A minibinder against bacterial RNA pyrophosphohydrolase

The surface that this 63-residue minibinder covers on bacterial RNA pyrophosphohydrolase consists mostly of loops, with hydrophobic side chains set among charged ones. All structures and binding effects here are model predictions, and experiments might show something different.

Target sequence: MTPEKSYRPNVGIIVFNRKGEVLVGERVGVPDSWQFPQGGIDEGEDPQAAALRELYEEVGINNAVLAYVHPEWLYYDFPSTLKLSGKWANYCGQRQRWFAFYWDHPASDCKLDIHDREFRVVQFMAIDKTLDSIVRFKREVYQQVVKIFTPVIRDYIGKLP

Starting binder sequence: MVEELRERLKELFGVQIFFPEDGQAVIVDADGVYESKPKNIEDFLERVLEDLEEVLEEEEEEQ

Backbone model:
């Protein structure tokens, strides 16, 4: 009898600049896969603490301004046809808390080698362009993220001096 | 050659790669589950291997 599967708790991070562009990176070992910074929430760890930790570990940012915390979990399923093994065998997908940070610096200021290198290269791009790299199981959640965060970013930037 | 490359990636880097549909690759490692859009499966696997080997070599040179 197989135990019922669950969603792995995770954080997703929107880093946006004064132009309203968002930071994405190409994952090491996953050619042509551009994604937002993200990572698992450790047992007992507060989601916001996890977001700050992952932001620093993945892209070396420790001086961004927290702009918005989305209050709900967003979910995505792994493809049901996959036979995942190891620690992944007990998960059917991930549930994510999403955070937006304002950081008006060039992408070249990021430090990608603070921890084990996750991104080979990073760049800022228009938020709606991030959907071009997603095929199936993450597309729906990224569509939600783009819908939620587009006005959040616009409103924040409109209040800047 | 595809199965040989997949086994090498698993053995050398702990990376599992699945191709559940045409134009979809799913990559699983210790840190997460990721997706890509390969045009050619063998070329994709070779690019994954080269990418991981390049990063490993860069880390060793920084020592």
């Amino acid at each position: 009898m197989t135990p019922e599967k669950s969603y792995r708790p995770n954080v997703g991070i929107i880093v946006f600049n004064r132009k309203g562009e968002v930071l994405v990176g190409e994952r090491v070992g996953v050619p042509d896969s551009w994604q937002f910074p993200q990572g698992g929430i450790d047992e007992g760890e507060d989601p916001q603490a996890a977001a700050l930790r992952e932001l620093y570990e993945e892209v070396g940012i420790n001086n961004a301004v927290l702009a918005y915390v989305h209050p709900e979990w967003l979910y995505y399923d792994f493809p049901s046809t996959l036979k995942l093994s190891g620690k992944w065998a007990n998960y059917c997908g991930q549930r994510q808390r999403w955070f937006a940070f304002y950081w008006d610096h060039p992408a070249s200021d990021c430090k990608l080698d603070i921890h084990d290198r996750e991104f080979r290269v990073v760049q800022f791009m228009a938020i709606d362009k991030t959907l071009d790299s997603i095929v199936r199981f993450k597309r729906e959640v990224y569509q939600q993220v783009v819908k939620i965060f587009t006005p959040v970013i616009r409103d924040y930037i409109g209040k800047l001096p | 050659m595809v199965e040989e490359l997949r086994e090498r990636l698993k053995e050398l880097f702990g990376v599992q790669i699945f191709f559940p549909e045409d134009g979809q690759a799913v990559i699983v490692d210790a840190d997460g589950v990721y997706e890509s859009k390969p045009k050619n499966i063998e070329d994709f696997l070779e690019r994954v291997l080269e990418d991981l080997e390049e990063v490993l070599e860069e880390e060793e040179e920084e020592q």

The binder meets the target through three strands, their adjoining loops and its second helix. Each step modifies the parent sequence, meaning the best design so far.

Step 1 makes E35R in the binder's third strand, where Glu35 hydrogen-bonds to the backbone of target Val135 and Arg136 and rests against Phe137. The change leaves the predicted hold on the target looser than that of the parent sequence, and is dropped. The variant cannot be placed reliably, but arginine presumably cannot replace a carboxylate that accepts backbone hydrogen bonds.

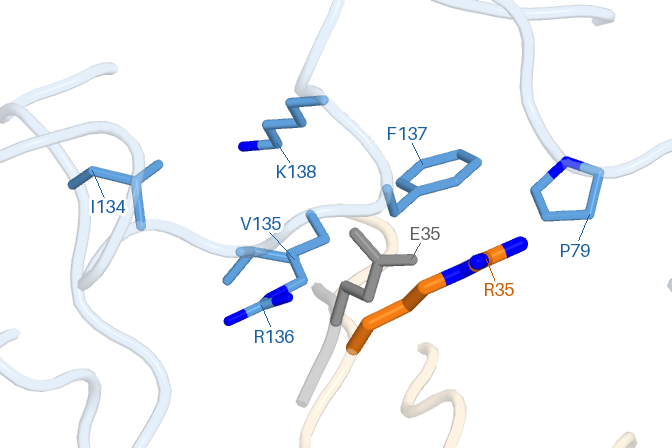
E35R near target Val135, Arg136 and Phe137, with the old side chain gray, the new one orange and target residues blue. Here and below, any dashes link polar atoms that lie close in one sampled model; some don't hold up in repeat predictions, and the text doesn't count them.

Step 2 evaluates A30E, at a binder loop residue with a backbone hydrogen bond to target Lys87. The result is predicted to bind about as tightly as the parent sequence, which stays. The bond persists, probably because it needs no particular side chain.

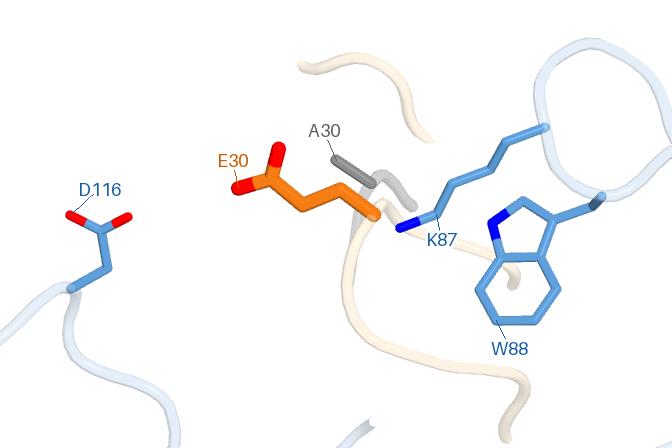
A30E beside target Lys87 and Trp88.

Step 3, F44R, replaces a ring on the binder's second helix that lies against target Pro31. Taken alone, the variant is expected to bind less tightly, and is set aside. Its placement is uncertain, though losing a nonpolar contact with proline is a plausible cost.

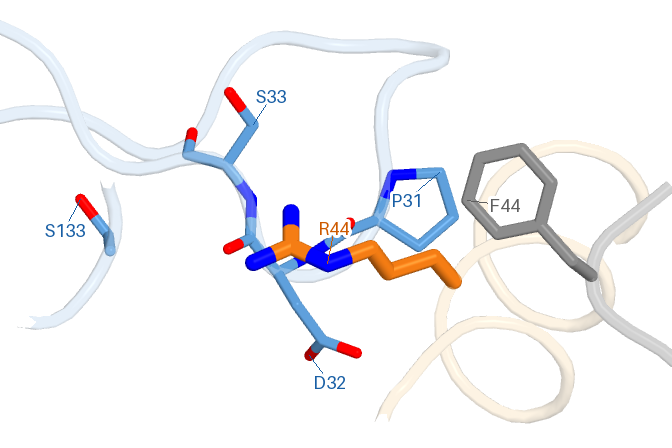
F44R, overlaid on the earlier design's pose, near target Pro31 and Asp32.

Step 4, A30G, removes the methyl group from the binder residue bonded to target Lys87. This leaves the modelled hold about as it was, and alanine stays. No dependable structure shows whether the bond survives.

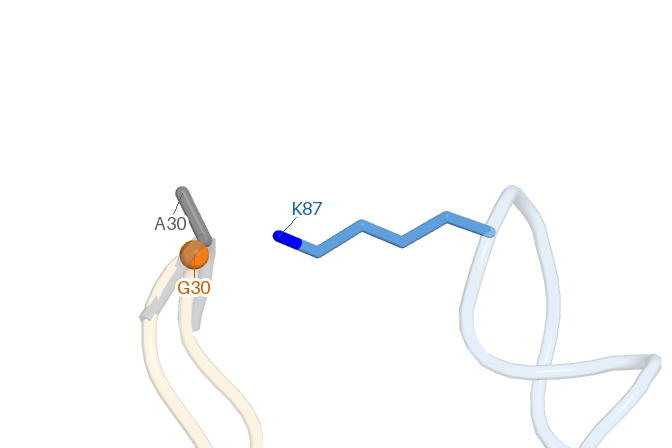
A30G beside target Lys87.

Step 5 tests E58R, where the binder's second helix only grazes target Arg117. The computed binding roughly matches that of the parent sequence, which is retained. Two positive charges now lie close together, perhaps too peripherally to matter.

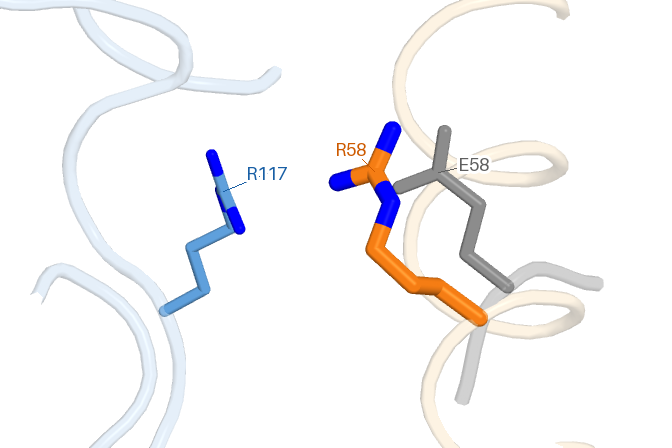
E58R beside target Arg117.

Step 6 introduces D51Q in the same helix, where aspartate touches target Gly29 and hydrogen-bonds to its backbone. This variant is predicted to bind more tightly and becomes the parent sequence. Glutamine keeps the bond and reaches target Arg120, while binder Val55 gains contact with target Arg117. The longer, neutral side chain may fit this gap better.

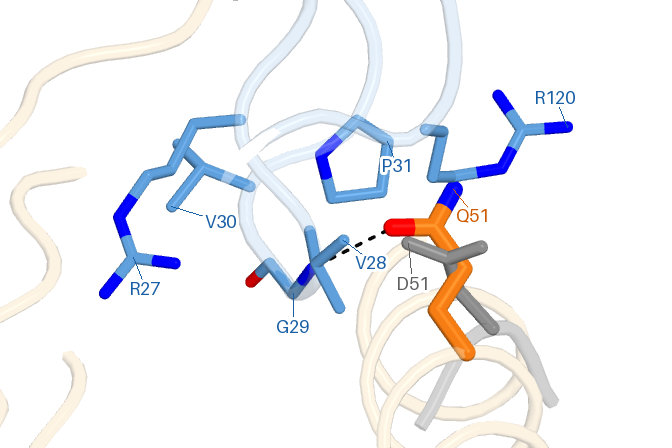
D51Q with target Gly29, Pro31 and Arg120.

Step 7, V48A, shortens a binder helix residue resting on target Gly29 and Pro31. It leaves the predicted hold tighter and is carried forward. Alanine keeps both contacts, binder Gln24 meets target Val135, and binder Glu35 and Lys37 gain hydrogen bonds to the backbone of target Val135 and Asp132, respectively. Less bulk may let the binder settle more favorably.

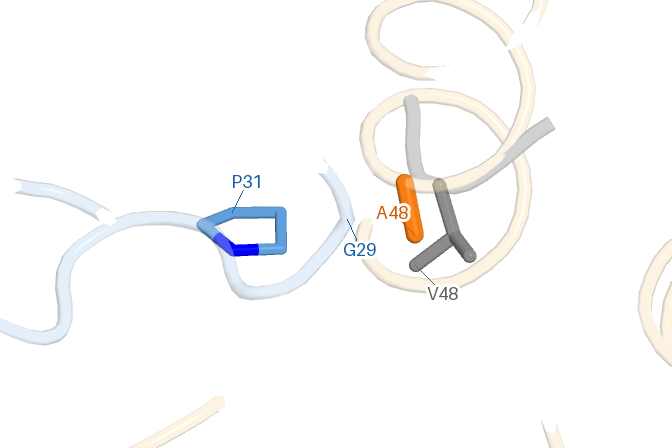
V48A facing target Gly29 and Pro31.

Step 8 examines F44T, again replacing the binder ring against target Pro31. The result is a far looser binder in the prediction, and is discarded. No trustworthy arrangement emerges, but the arginine and threonine results together suggest that this position needs a broad nonpolar face.

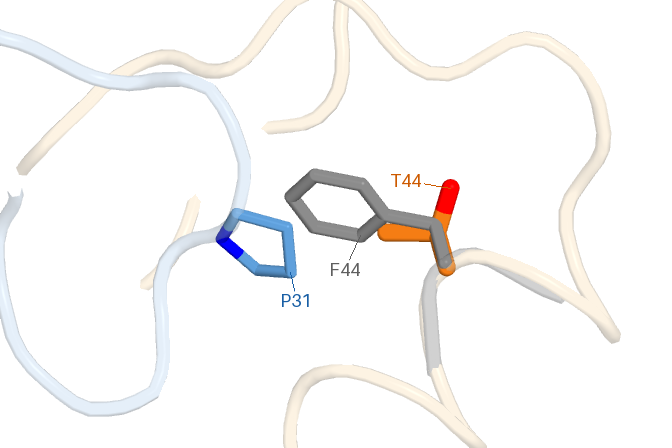
F44T beside target Pro31.

Step 9 makes I27V in the binder's second strand, where isoleucine contacts target Val30. The variant is expected to bind more tightly than the parent sequence and replaces it. Valine keeps that contact, and binder Lys37 no longer sits near the like charge of target Arg139. The local contacts do not explain the gain.

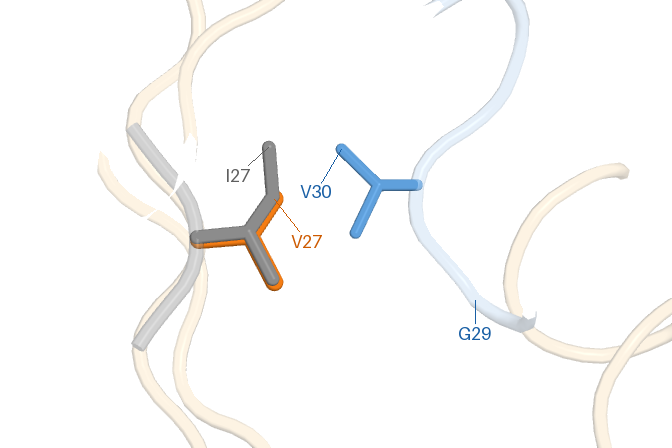
I27V near target Gly29 and Val30.

Step 10 combines V33I, E35D, Q51M and L52E. In the third strand, binder Val33 touches target Phe78, Trp88 and Phe137, and binder Glu35 bonds to the target backbone from Val135 to Phe137. In the helix, binder Gln51 bonds to target Gly29, and binder Leu52 touches target Val28 and Gly29. Together the changes leave the modelled hold far looser, and none is kept. On the target, Ile33 of the binder trades Phe137 for Leu84, its Asp35 loses the bonds to that backbone stretch, its Met51 spreads more widely without the Gly29 bond, and its Glu52 loses Val28. Lost hydrogen bonds may contribute, but no single change can be blamed.

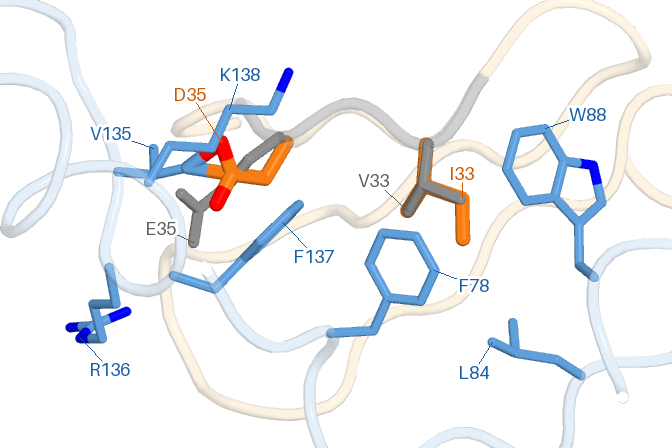
E35D and V33I among target Phe78, Trp88, Val135 and Phe137.

Step 11 evaluates K37R, at a binder loop lysine that bonds to the backbone of target Asp132 and touches Ser133 and Val135. Predicted binding is about as tight as before, so lysine stays. Arginine keeps the Asp132 bond and the Val135 contact, suggesting that either long, basic side chain serves.

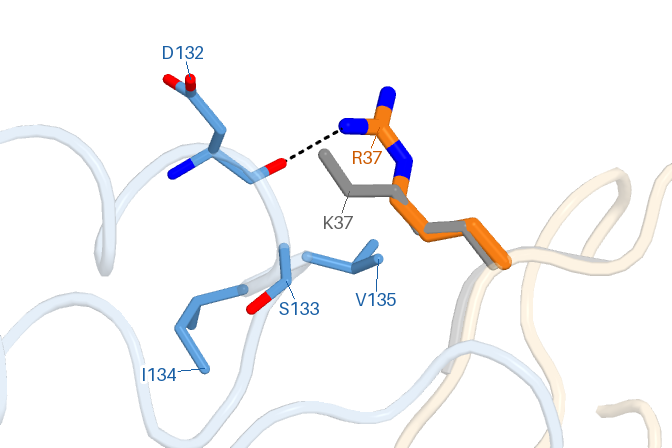
K37R near target Asp132 and Val135.

Step 12, E35L, removes the binder carboxylate bonded to the backbone of target Val135 through Phe137. Taken alone, this variant is predicted to bind far less tightly, and is rejected. Leucine touches target Val135, Phe137 and Lys138, but nonpolar contact apparently cannot repay the lost side-chain hydrogen bonds.

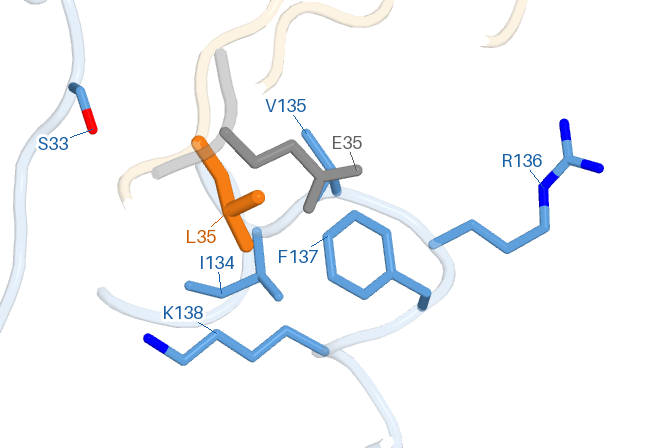
E35L with target Val135, Arg136, Phe137 and Lys138.

Step 13 combines R6L, D29M, D31N and S36A. Binder Arg6 has no lasting target contact, binder Asp29 and Asp31 both form salt bridges with target Arg27, and Asp31 also lies near the negative target Glu118. Binder Ser36 bonds to the backbone of target Pro31. The set leaves the computed hold tighter and is carried forward. Binder Met29 lies against target Arg27 and Gly29, and binder Asn31 hydrogen-bonds to target Arg27 and Glu118. The new Ala36 only brushes the target, and Leu6 has no steady partner. Relief of charge repulsion and added packing may outweigh the lost bonds, although no change is tested separately.

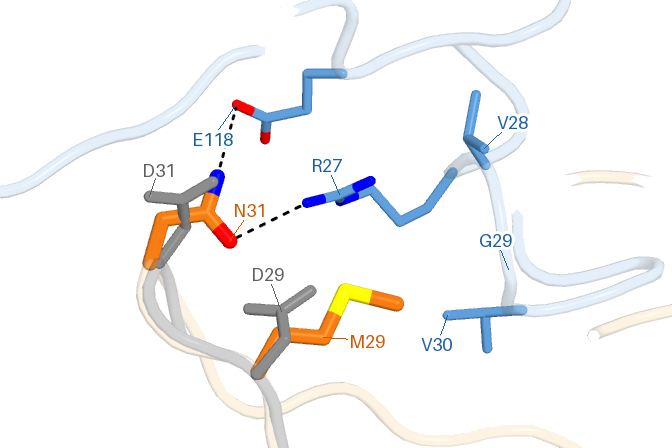
D29M and D31N near target Arg27, Gly29 and Glu118.

Step 14 tests A30E on this new parent sequence, where the binder's alanine still bonds to target Lys87. The result is predicted to bind about equally tightly and is not adopted. The backbone bond remains, and binder Met29 loses contact with target Arg27, apparently at little cost.

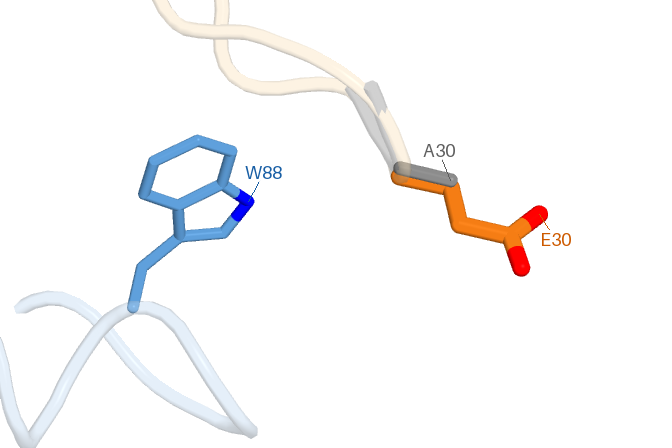
A30E near target Trp88.

Step 15 makes R8I in the binder's first helix, at an arginine with no persistent target contact. The variant is expected to bind far less tightly, and is dropped. It has no reliable bound structure, and contacts do not explain the loss; the arginine might support the binder's own fold.

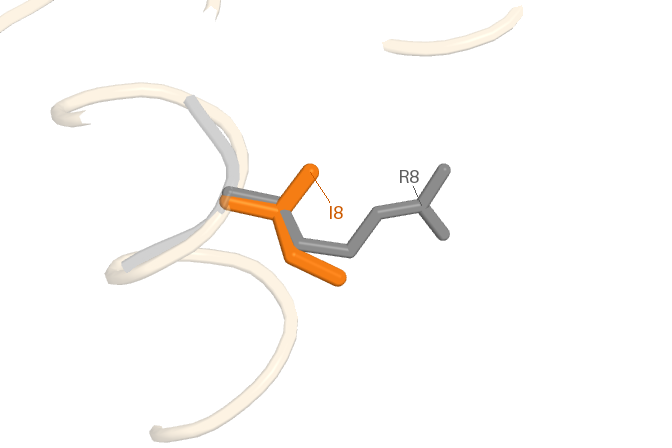
R8I, overlaid on the earlier design's pose, with no target residue close enough to draw.

Step 16 applies E35L again, with binder Glu35 bonded to the backbone of target Val135 and Arg136. It leaves the predicted hold looser, and glutamate stays. Leucine again touches target Val135, Phe137 and Lys138 without those bonds. New contacts, from binder Pro20 to target Pro79 and binder Asn31 to target Arg8, seem not to compensate.

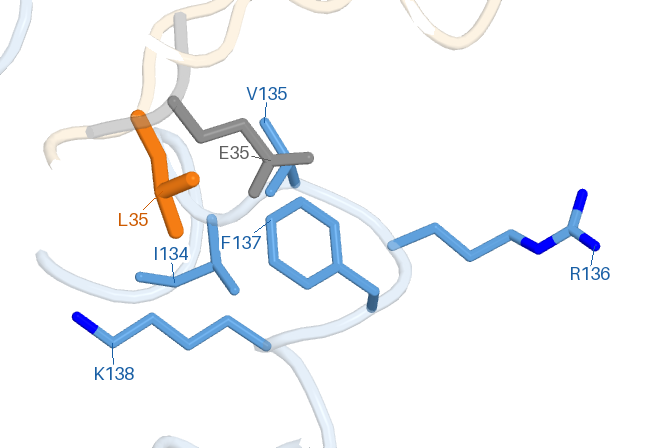
E35L beside target Ile134 through Lys138.

The best design is that of step 13, carrying R6L, I27V, D29M, D31N, S36A, V48A and D51Q. It is predicted to bind far more tightly than the start, and its interface is modelled with confidence.

Final binder sequence: MVEELLERLKELFGVQIFFPEDGQAVVVMANGVYEAKPKNIEDFLERALEQLEEVLEEEEEEQ

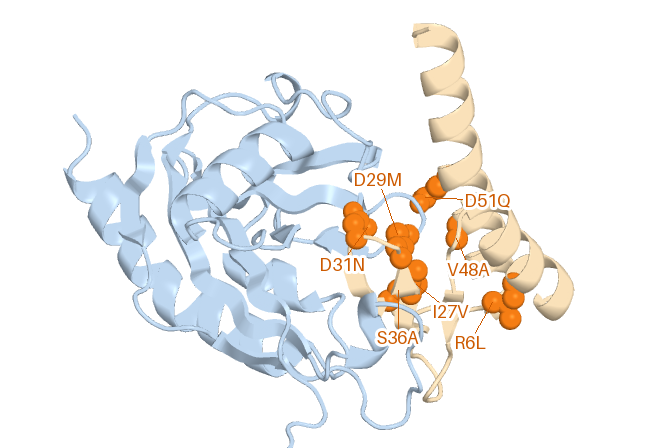
The final complex, with the target pale blue, the binder pale orange and side chains that differ from the start as orange spheres.

Against this target, the predictions favor glutamate at binder position 35, bonding to the backbone of target Val135 and Arg136, and phenylalanine at 44 against target Pro31. Along target Gly29 to Pro31, they favor compact nonpolar binder residues, Val27 and Ala48, with a hydrogen-bonding Gln51. Near target Arg27 and Glu118, neutral binder Met29 and Asn31 are favored, though only as part of a group. Binder Phe18, Val26, Val28 and Val33 cover the hydrophobic patch of target Phe78, Leu82, Trp88 and Phe137, but none is varied alone. Binder positions 30, 37 and 58 tolerate the substitutions tried. The predictions disfavor arginine or leucine at binder position 35, arginine or threonine at 44, and isoleucine at 8, even though that position lies outside the interface.